# Substitutions in a nanobody against a Streptomyces DUF4873 domain-containing protein

Target, a DUF4873 domain-containing protein from Streptomyces: MTTYDGPATAIVRDAEYPVTADLAITTDGGLQEWHGTITAESEEAAWAIFNDNDTKLRIDDHRSGNFIAGTFNADTAELRIQGSGPAPFGG

Starting nanobody, numbered sequentially along the chain: EVQLVESGGGVVQPGGSLRLSCAASGSIIIFDLMAWYRQAPGKQRELVALIDIDGSASSADSVKGRFTISRVNAKDTVYLQMNSLRPEDTALYYCYMVEEWNGRFPIYWGQGTLVTVSS

Modelled complex:
Amino acid sequence: MTTYDGPATAIVRDAEYPVTADLAITTDGGLQEWHGTITAESEEAAWAIFNDNDTKLRIDDHRSGNFIAGTFNADTAELRIQGSGPAPFGG
Amino acid sequence: EVQLVESGGGVVQPGGSLRLSCAASGSIIIFDLMAWYRQAPGKQRELVALIDIDGSASSADSVKGRFTISRVNAKDTVYLQMNSLRPEDTALYYCYMVEEWNGRFPIYWGQGTLVTVSS
């Protein structure tokens, strides 16, 4: 339904990692959930994002959202993520 | 009910080798990701190595070239071959597995197996 495909920044504590995001919002019973994939610039960056649970995804200067990384493909630096709170897009 | 059971820990001298294994008990589950974490006394738990369902693996810089992760999907089992062990590898090693189910990521942890590297 509502999607975001474009650049974003993964914020891990105080460190920032540029990523390409492919995200979607789904609505079930009036509740919104957001999820998708982010692709880091390197395996090292993806590792840092996956290793830590204190992570946020920033779409622009005014919009960010918390997420949890569920899976990690080392060859592509791609992570599947699940939002943990309000979506940082679609609004 | 799924439980992860680690084995293979022990005491070894510097330069030695150990092979850790971890198997999920119960019915066979398809895990998207299997991994090993470790925690030394007084330190935060850290990711050591991971391997996805296709066998694509990654490891911490501190263990690259010394540790090798592998998995056998038919047995829901992950291994960590640890070579050229150093005293700083001393830690409790935890097995970690992630299932993908209906857009969710159930996470399973083992209780840990102790590795001690001492002269």
């Amino acid at each position: 339904m509502t999607t975001y495909d474009g650049p974003a920044t993964a914020i891990v504590r105080d460190a920032e990692y540029p990523v390409t995001a492919d995200l979607a919002i789904t609505t079930d019973g009036g509740l919104q959930e957001w999820h998708g994939t982010i692709t880091a610039e390197s395996e090292e960056a993806a590792w840092a994002i996956f290793n830590d649970n204190d992570t946020k995804l920033r779409i622009d200067d005014h919009r960010s959202g918390n997420f949890i990384a569920g899976t990690f493909n080392a060859d592509t630096a791609e992570l599947r993520i699940q939002g943990s709170g309000p979506a940082p897009f679609g609004g | 009910e799924v439980q992860l059971v680690e084995s293979g820990g022990g005491v070894v001298q510097p330069g030695g080798s150990l092979r850790l294994s971890c198997a999920a008990s119960g019915s066979i589950i398809i895990f998207d990701l299997m991994a090993w974490y470790r925690q030394a006394p007084g330190k935060q738990r850290e990711l050591v190595a991971l391997i996805d369902i296709d066998g694509s693996a990654s490891s911490a810089d501190s263990v690259k070239g010394r540790f090798t992760i592998s998995r056998v999907n038919a047995k829901d089992t992950v291994y960590l071959q640890m070579n050229s062990l150093r005293p700083e590898d001393t830690a409790l090693y935890y097995c970690y597995m992630v299932e993908e189910w209906n857009g969710r990521f159930p996470i399973y942890w083992g209780q840990g197996t102790l590795v001690t590297v001492s002269s």

All structures and outcomes were computed, and none was confirmed by experiment.

## p.Leu33Tyr

The substitution replaced Leu33 in the nanobody's CDR1. Its contacts were unknown, because the starting design could not be placed reliably on the target. Predicted binding moved downward. The mutant's placement was also uncertain, leaving the loss unexplained, and the starting sequence remained the working design.

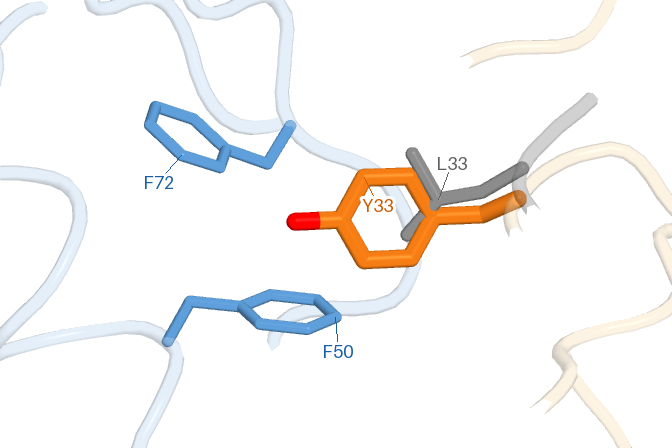
p.Leu33Tyr with target Phe50 and Phe72; in the close-ups, old side chains are gray, new ones orange and target residues blue. These views use one predicted model apiece and draw its polar contacts as dashes; the text goes by what most predictions agree on, which may be fewer bonds.

## p.Leu33Gln + p.Ala57Thr

Polar side chains replaced Leu33 in CDR1 and Ala57 in CDR2, neither of which had known partners. All told, the mutant was predicted to bind about as well as the working design. Its orientation stayed unresolved, and the pair was set aside.

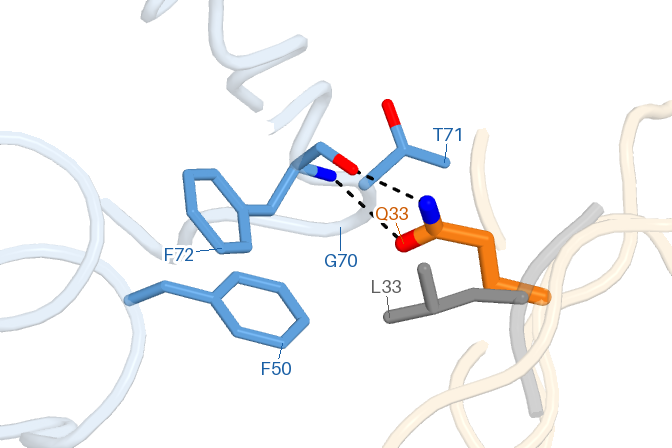
p.Leu33Gln with target Phe50, Gly70, Thr71 and Phe72.

## p.Arg104Glu

This substitution reversed the charge at CDR3 position 104, where arginine had no assignable contacts. Relative to the working design, modelled binding deteriorated. The positive charge may have been useful, but no dependable complex showed why. Arg104 stayed.

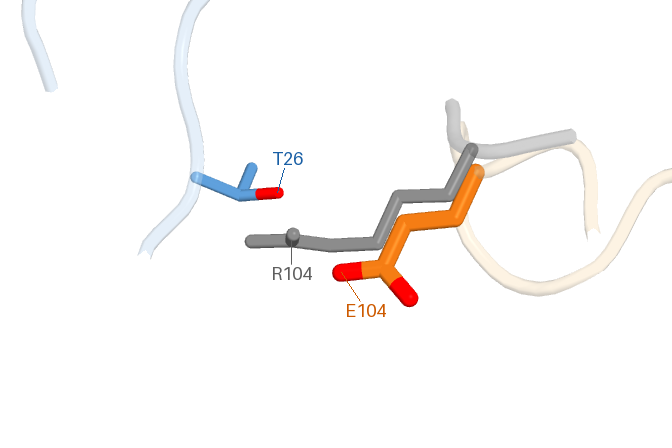
p.Arg104Glu with target Thr26, the old binder laid onto the new pose.

## p.Leu50Met + p.Val98Gln

Leu50 in CDR2 became the more flexible methionine, and Val98 in CDR3 became polar glutamine; the partners of both were undetermined. Introduced into the working design, the pair produced a loss in predicted binding. The interface remained undefined, so neither substitution could be blamed, and both were dropped.

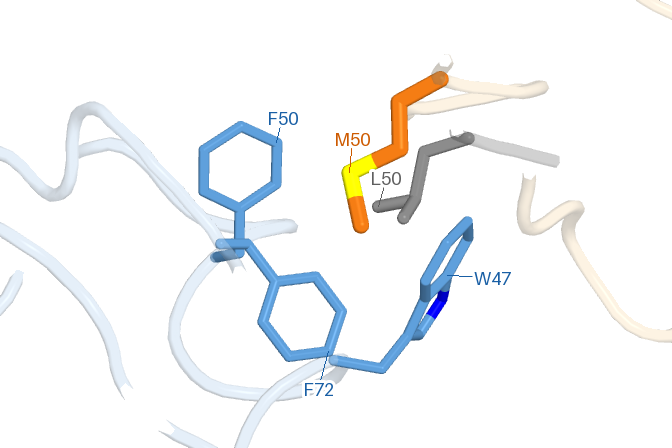
p.Leu50Met with target Trp47, Phe50 and Phe72.

## p.Phe105Gln

An amide replaced the aromatic ring of CDR3 Phe105, whose position on the target was unsettled. The computed effect on binding was downward. Removing hydrophobic surface was a possible cause, though the mutant gave no trustworthy contacts to support it. Phe105 was retained.

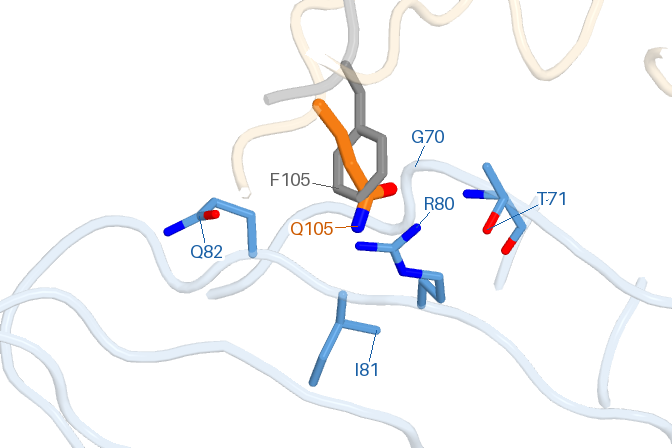
p.Phe105Gln with target Gly70, Thr71, Arg80, Ile81 and Gln82.

## p.Asp52Ser

Asp52 in CDR2, with no established contacts, became the smaller, neutral serine. Overall, this mutant was predicted to bind far more strongly. The nanobody now took up a defined position, with Ser52 brushing target Phe72 and Asn73. Such light contact hardly explained the gain, so the benefit probably came from removing a carboxylate that fitted poorly there. The mutant became the working design.

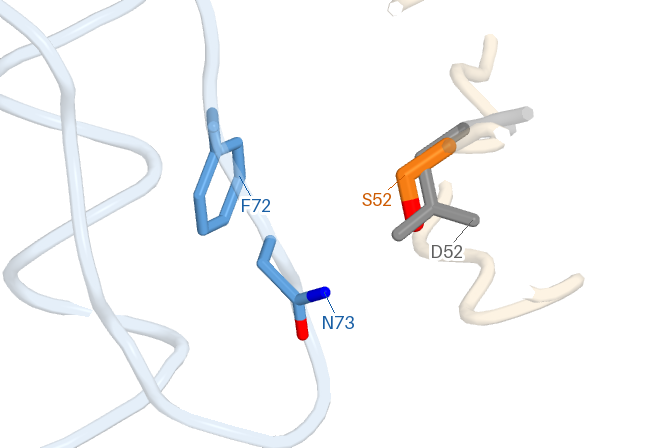
p.Asp52Ser with target Phe72 and Asn73.

## p.Ser58Ala + p.Ile107Asn

In CDR2, Ser58 had hydrogen-bonded to target Glu43 and rested against both that residue and Trp47. In CDR3, Ile107 had made no lasting contact. Against the working design, predicted binding improved greatly.

Ala58 gave up the hydrogen bond but still lay against target Glu43 and Trp47, while Asn107 likewise found no steady partner. A methyl group may have suited the tryptophan better than a hydroxyl did, or Asn107 may have influenced the loop's shape. Their contributions could not be separated, and both were carried forward.

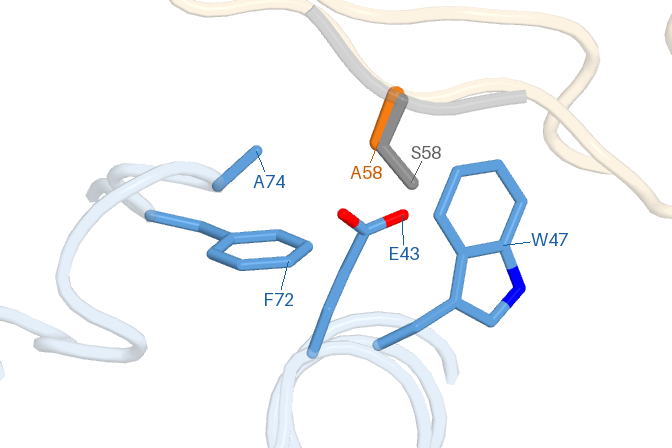
p.Ser58Ala with target Glu43, Trp47, Phe72 and Ala74.

## p.Ala58Ile + p.Gly103Thr

Both substitutions introduced branched side chains. Ala58 in CDR2 had sat against target Glu43 and Trp47, and Gly103 in CDR3 had grazed target Gln82. Together they produced a large loss in modelled binding. The complex no longer had a reliable arrangement. Isoleucine may have crowded the tryptophan, or threonine may have constrained CDR3 unfavorably. Neither was kept.

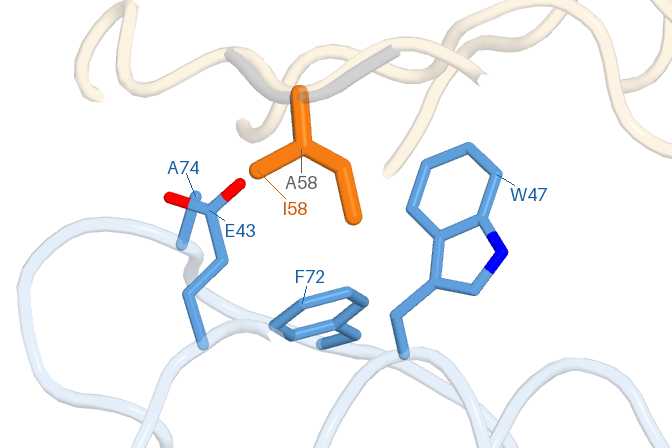
p.Ala58Ile with target Glu43, Trp47, Phe72 and Ala74, the mutant laid onto the earlier design's pose.

## p.Ser52Asn

Asparagine replaced CDR2 Ser52, which had only skimmed target Phe72 and Asn73. Predicted binding fell steeply.

Asn52 hydrogen-bonded to the backbone of target Phe72. Elsewhere, the nanobody's Leu47 backbone bonded to target Asn51, while its Val98 and Arg104 met target Gly70 and Gln82, respectively. However, nanobody Asp54 lost its hydrogen bond to target Asn73, and Ser56 lost both bonding and packing with target Asp75. Asparagine shares aspartate's shape without its charge, which suggested that this shape unsettled CDR2. Ser52 stayed.

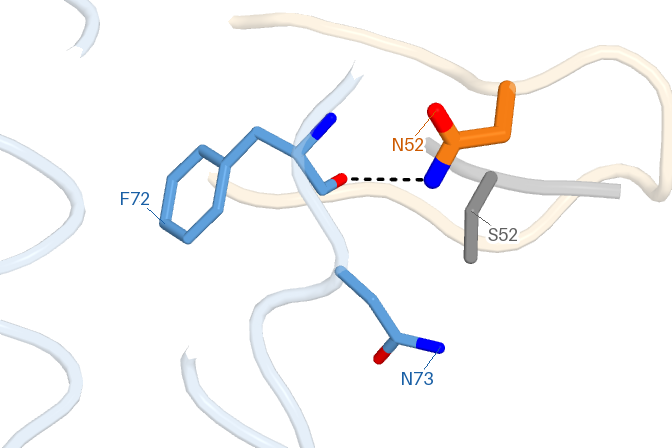
p.Ser52Asn with target Phe72 and Asn73.

## p.Gly103Tyr + p.Pro106Leu

Both substitutions lay in CDR3, where Gly103 had made glancing contact with target Gln82 and Pro106 had no persistent partner. Taken together, they were predicted to make the nanobody bind more strongly.

Tyr103 settled against target His35, Leu106 made no regular contact, and nanobody Phe105 lost touch with target Thr71. Ring-to-ring packing with the histidine was a plausible source of the gain, although replacing proline could also have reshaped the loop. The double mutant became the working design.

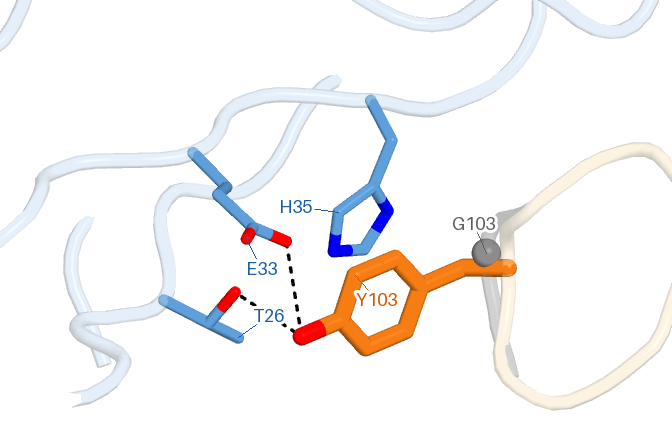
p.Gly103Tyr with target Thr26, Glu33 and His35.

## p.Tyr103Phe + p.Phe105Trp

In CDR3, Tyr103 had leaned on target His35, and Phe105 had covered target Gly70, Arg80, Ile81 and Gln82. Compared with the working design, computed binding worsened. Phe103 still met the histidine, and Trp105 kept the earlier contacts while also reaching target Ala69. The contacts did not explain the decline; either the missing hydroxyl or the larger ring could have been responsible. Both substitutions were discarded.

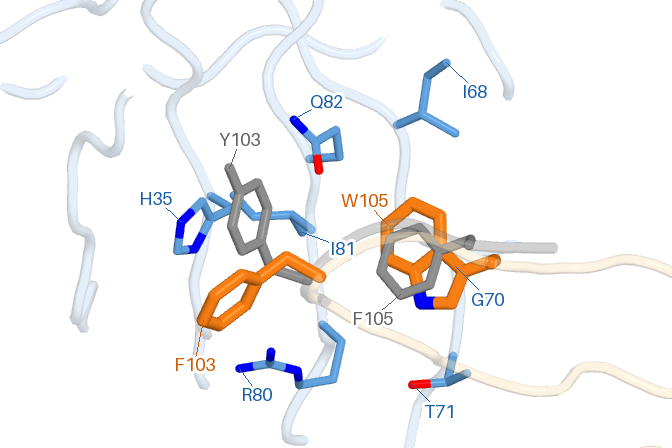
p.Tyr103Phe + p.Phe105Trp with target His35, Ile68, Gly70, Thr71, Arg80, Ile81 and Gln82.

## p.Ser52Thr

This substitution added a methyl group to CDR2 Ser52, which in the working design now hydrogen-bonded to target Asn73. It produced essentially no net change in predicted binding. Thr52 lacked that bond and touched target Phe72 and Asn73 only lightly. The position therefore seemed to need a short side chain, unlike aspartate or asparagine, more than a particular bond. Serine was retained.

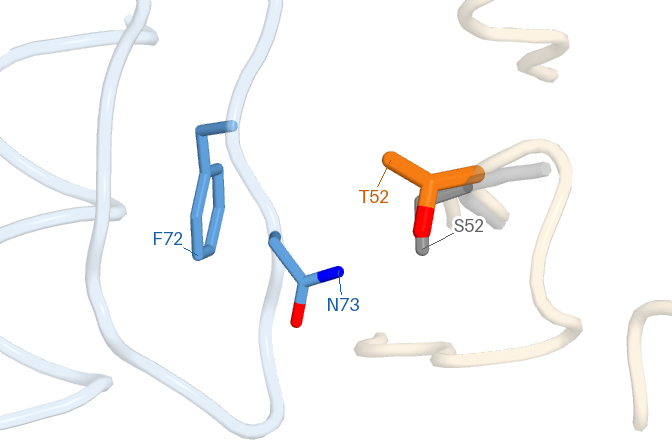
p.Ser52Thr with target Phe72 and Asn73.

## p.Leu50Met

This time CDR2 Leu50 was replaced alone. It had nestled against the target's aromatic Trp47, Phe50 and Phe72. Modelled binding stayed roughly level. Met50 kept only the contact with target Phe72, so a flexible hydrophobic chain apparently sufficed, perhaps because neighboring nanobody residues also covered this patch. The working design kept leucine.

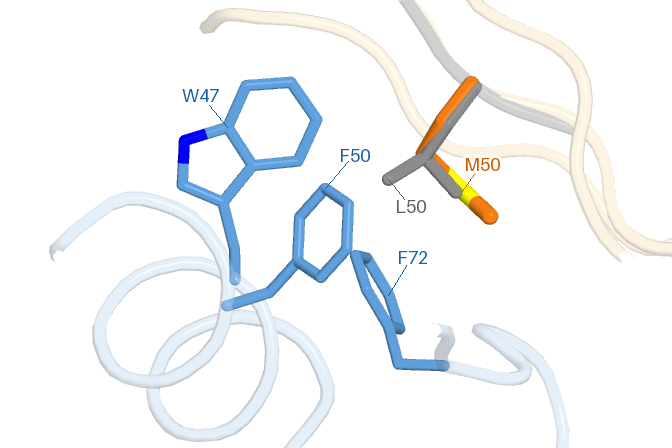
p.Leu50Met with target Trp47, Phe50 and Phe72.

## p.Asp54Glu

Asp54 in CDR2, which had hydrogen-bonded to target Asn73, was lengthened by a methylene group. On balance, the mutant was expected to bind no differently. Glu54 made the same bond, suggesting that either carboxylate could reach the target's amide. The substitution was not adopted.

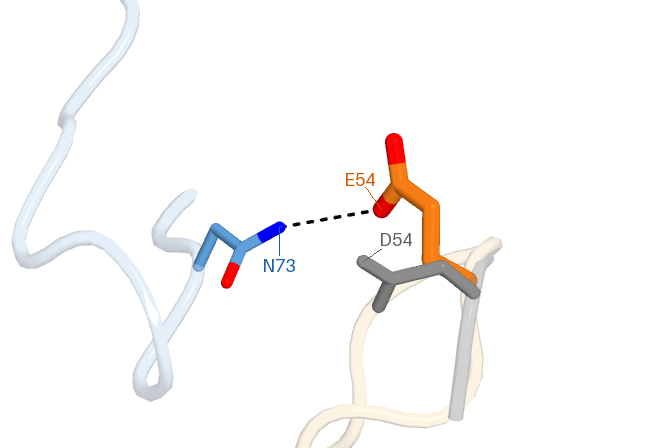
p.Asp54Glu with target Asn73.

## p.Ser59Gly

Glycine removed the side chain of CDR2 Ser59, which had lain at the fringe of target Trp47. Relative to the working design, predicted binding was virtually unchanged. Gly59 kept the same faint contact, so the serine side chain probably contributed little. The working design stood.

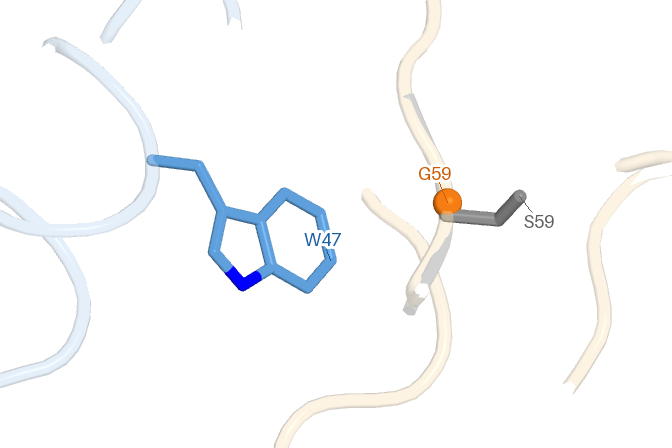
p.Ser59Gly with target Trp47.

## p.Ala58Glu + p.Phe105Val

Ala58 in CDR2 had adjoined target Glu43 and Trp47, while Phe105 in CDR3 had spanned target Gly70, Arg80, Ile81 and Gln82. Introduced together, the substitutions produced a large loss in computed binding.

Glu58 lay against target Trp47 and Ala74 but brought its negative charge close to target Glu43. Val105 touched only target Gly70 and Gln82, with a backbone hydrogen bond to the latter. In the nanobody's framework, Tyr37 gained a bond to the backbone of target Phe50 and contact with Asn51, and Gln44 bonded to target Arg13. Meanwhile, nanobody Asp54 and Ser56 lost their bonds to target Asn73, and Ser56 also lost its bond to Asp75. Charge repulsion, the missing ring or both probably shifted the interface. Neither substitution was kept.

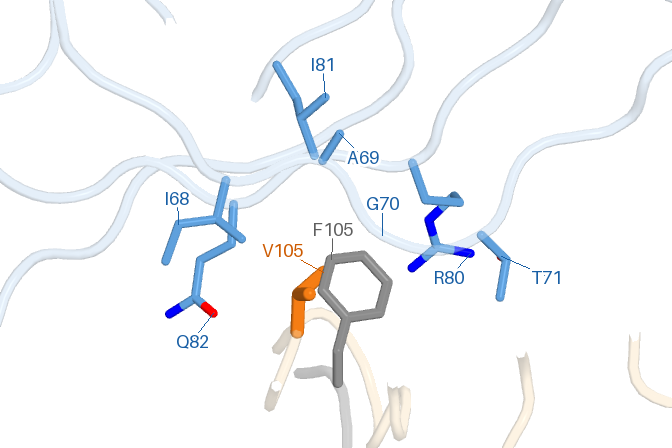
p.Phe105Val with target Ile68, Ala69, Gly70, Thr71, Arg80, Ile81 and Gln82.

## The resulting design

The best design carried p.Asp52Ser + p.Ser58Ala + p.Gly103Tyr + p.Pro106Leu + p.Ile107Asn. It had a confidently modelled interface and was predicted to bind far better than the starting nanobody.

Final sequence: EVQLVESGGGVVQPGGSLRLSCAASGSIIIFDLMAWYRQAPGKQRELVALISIDGSAASADSVKGRFTISRVNAKDTVYLQMNSLRPEDTALYYCYMVEEWNYRFLNYWGQGTLVTVSS

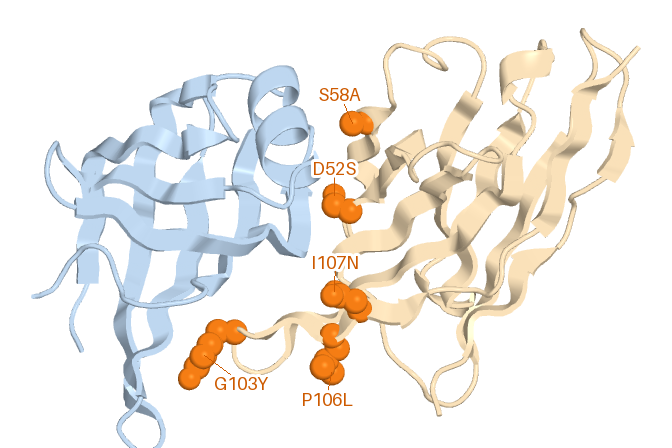
The whole final complex, with the target pale blue, the nanobody pale orange and side chains that differ from the start as orange spheres.

## What the predictions favored

The predictions favored hydrophobic cover for target Trp47, Phe50, Thr71 and Phe72, shared among nanobody Leu33, Leu47, Leu50, Ala58, Ala60 and Val98. Methionine was tolerated at position 50. Position 58, beside target Glu43, appeared best kept small and uncharged, although its substitutions were always paired with others.

Target Asn73 called for hydrogen-bonding partners, supplied by nanobody Ser52, Asp54 and Ser56, with Ser56 also engaging target Asp75. Serine or threonine suited position 52, and either acidic residue served at 54.

In CDR3, the favored design placed Tyr103 on target His35 and Phe105 across target Gly70, Arg80, Ile81 and Gln82. Complementary charges completed the interface: nanobody Glu100 formed a salt bridge with target Arg80, and nanobody Arg104 paired with target Asp28 and Glu33.

On the nanobody, the predictions argued against aspartate or asparagine at 52 and, judging from the poorly placed starting design, against tyrosine at 33, glutamate at 104 and glutamine at 105. More tentatively, they disfavored bulk or negative charge at 58 and resizing Phe105. Extra contacts were no guarantee of a predicted gain, particularly when CDR2 lost its hydrogen bonds to target Asn73 and Asp75.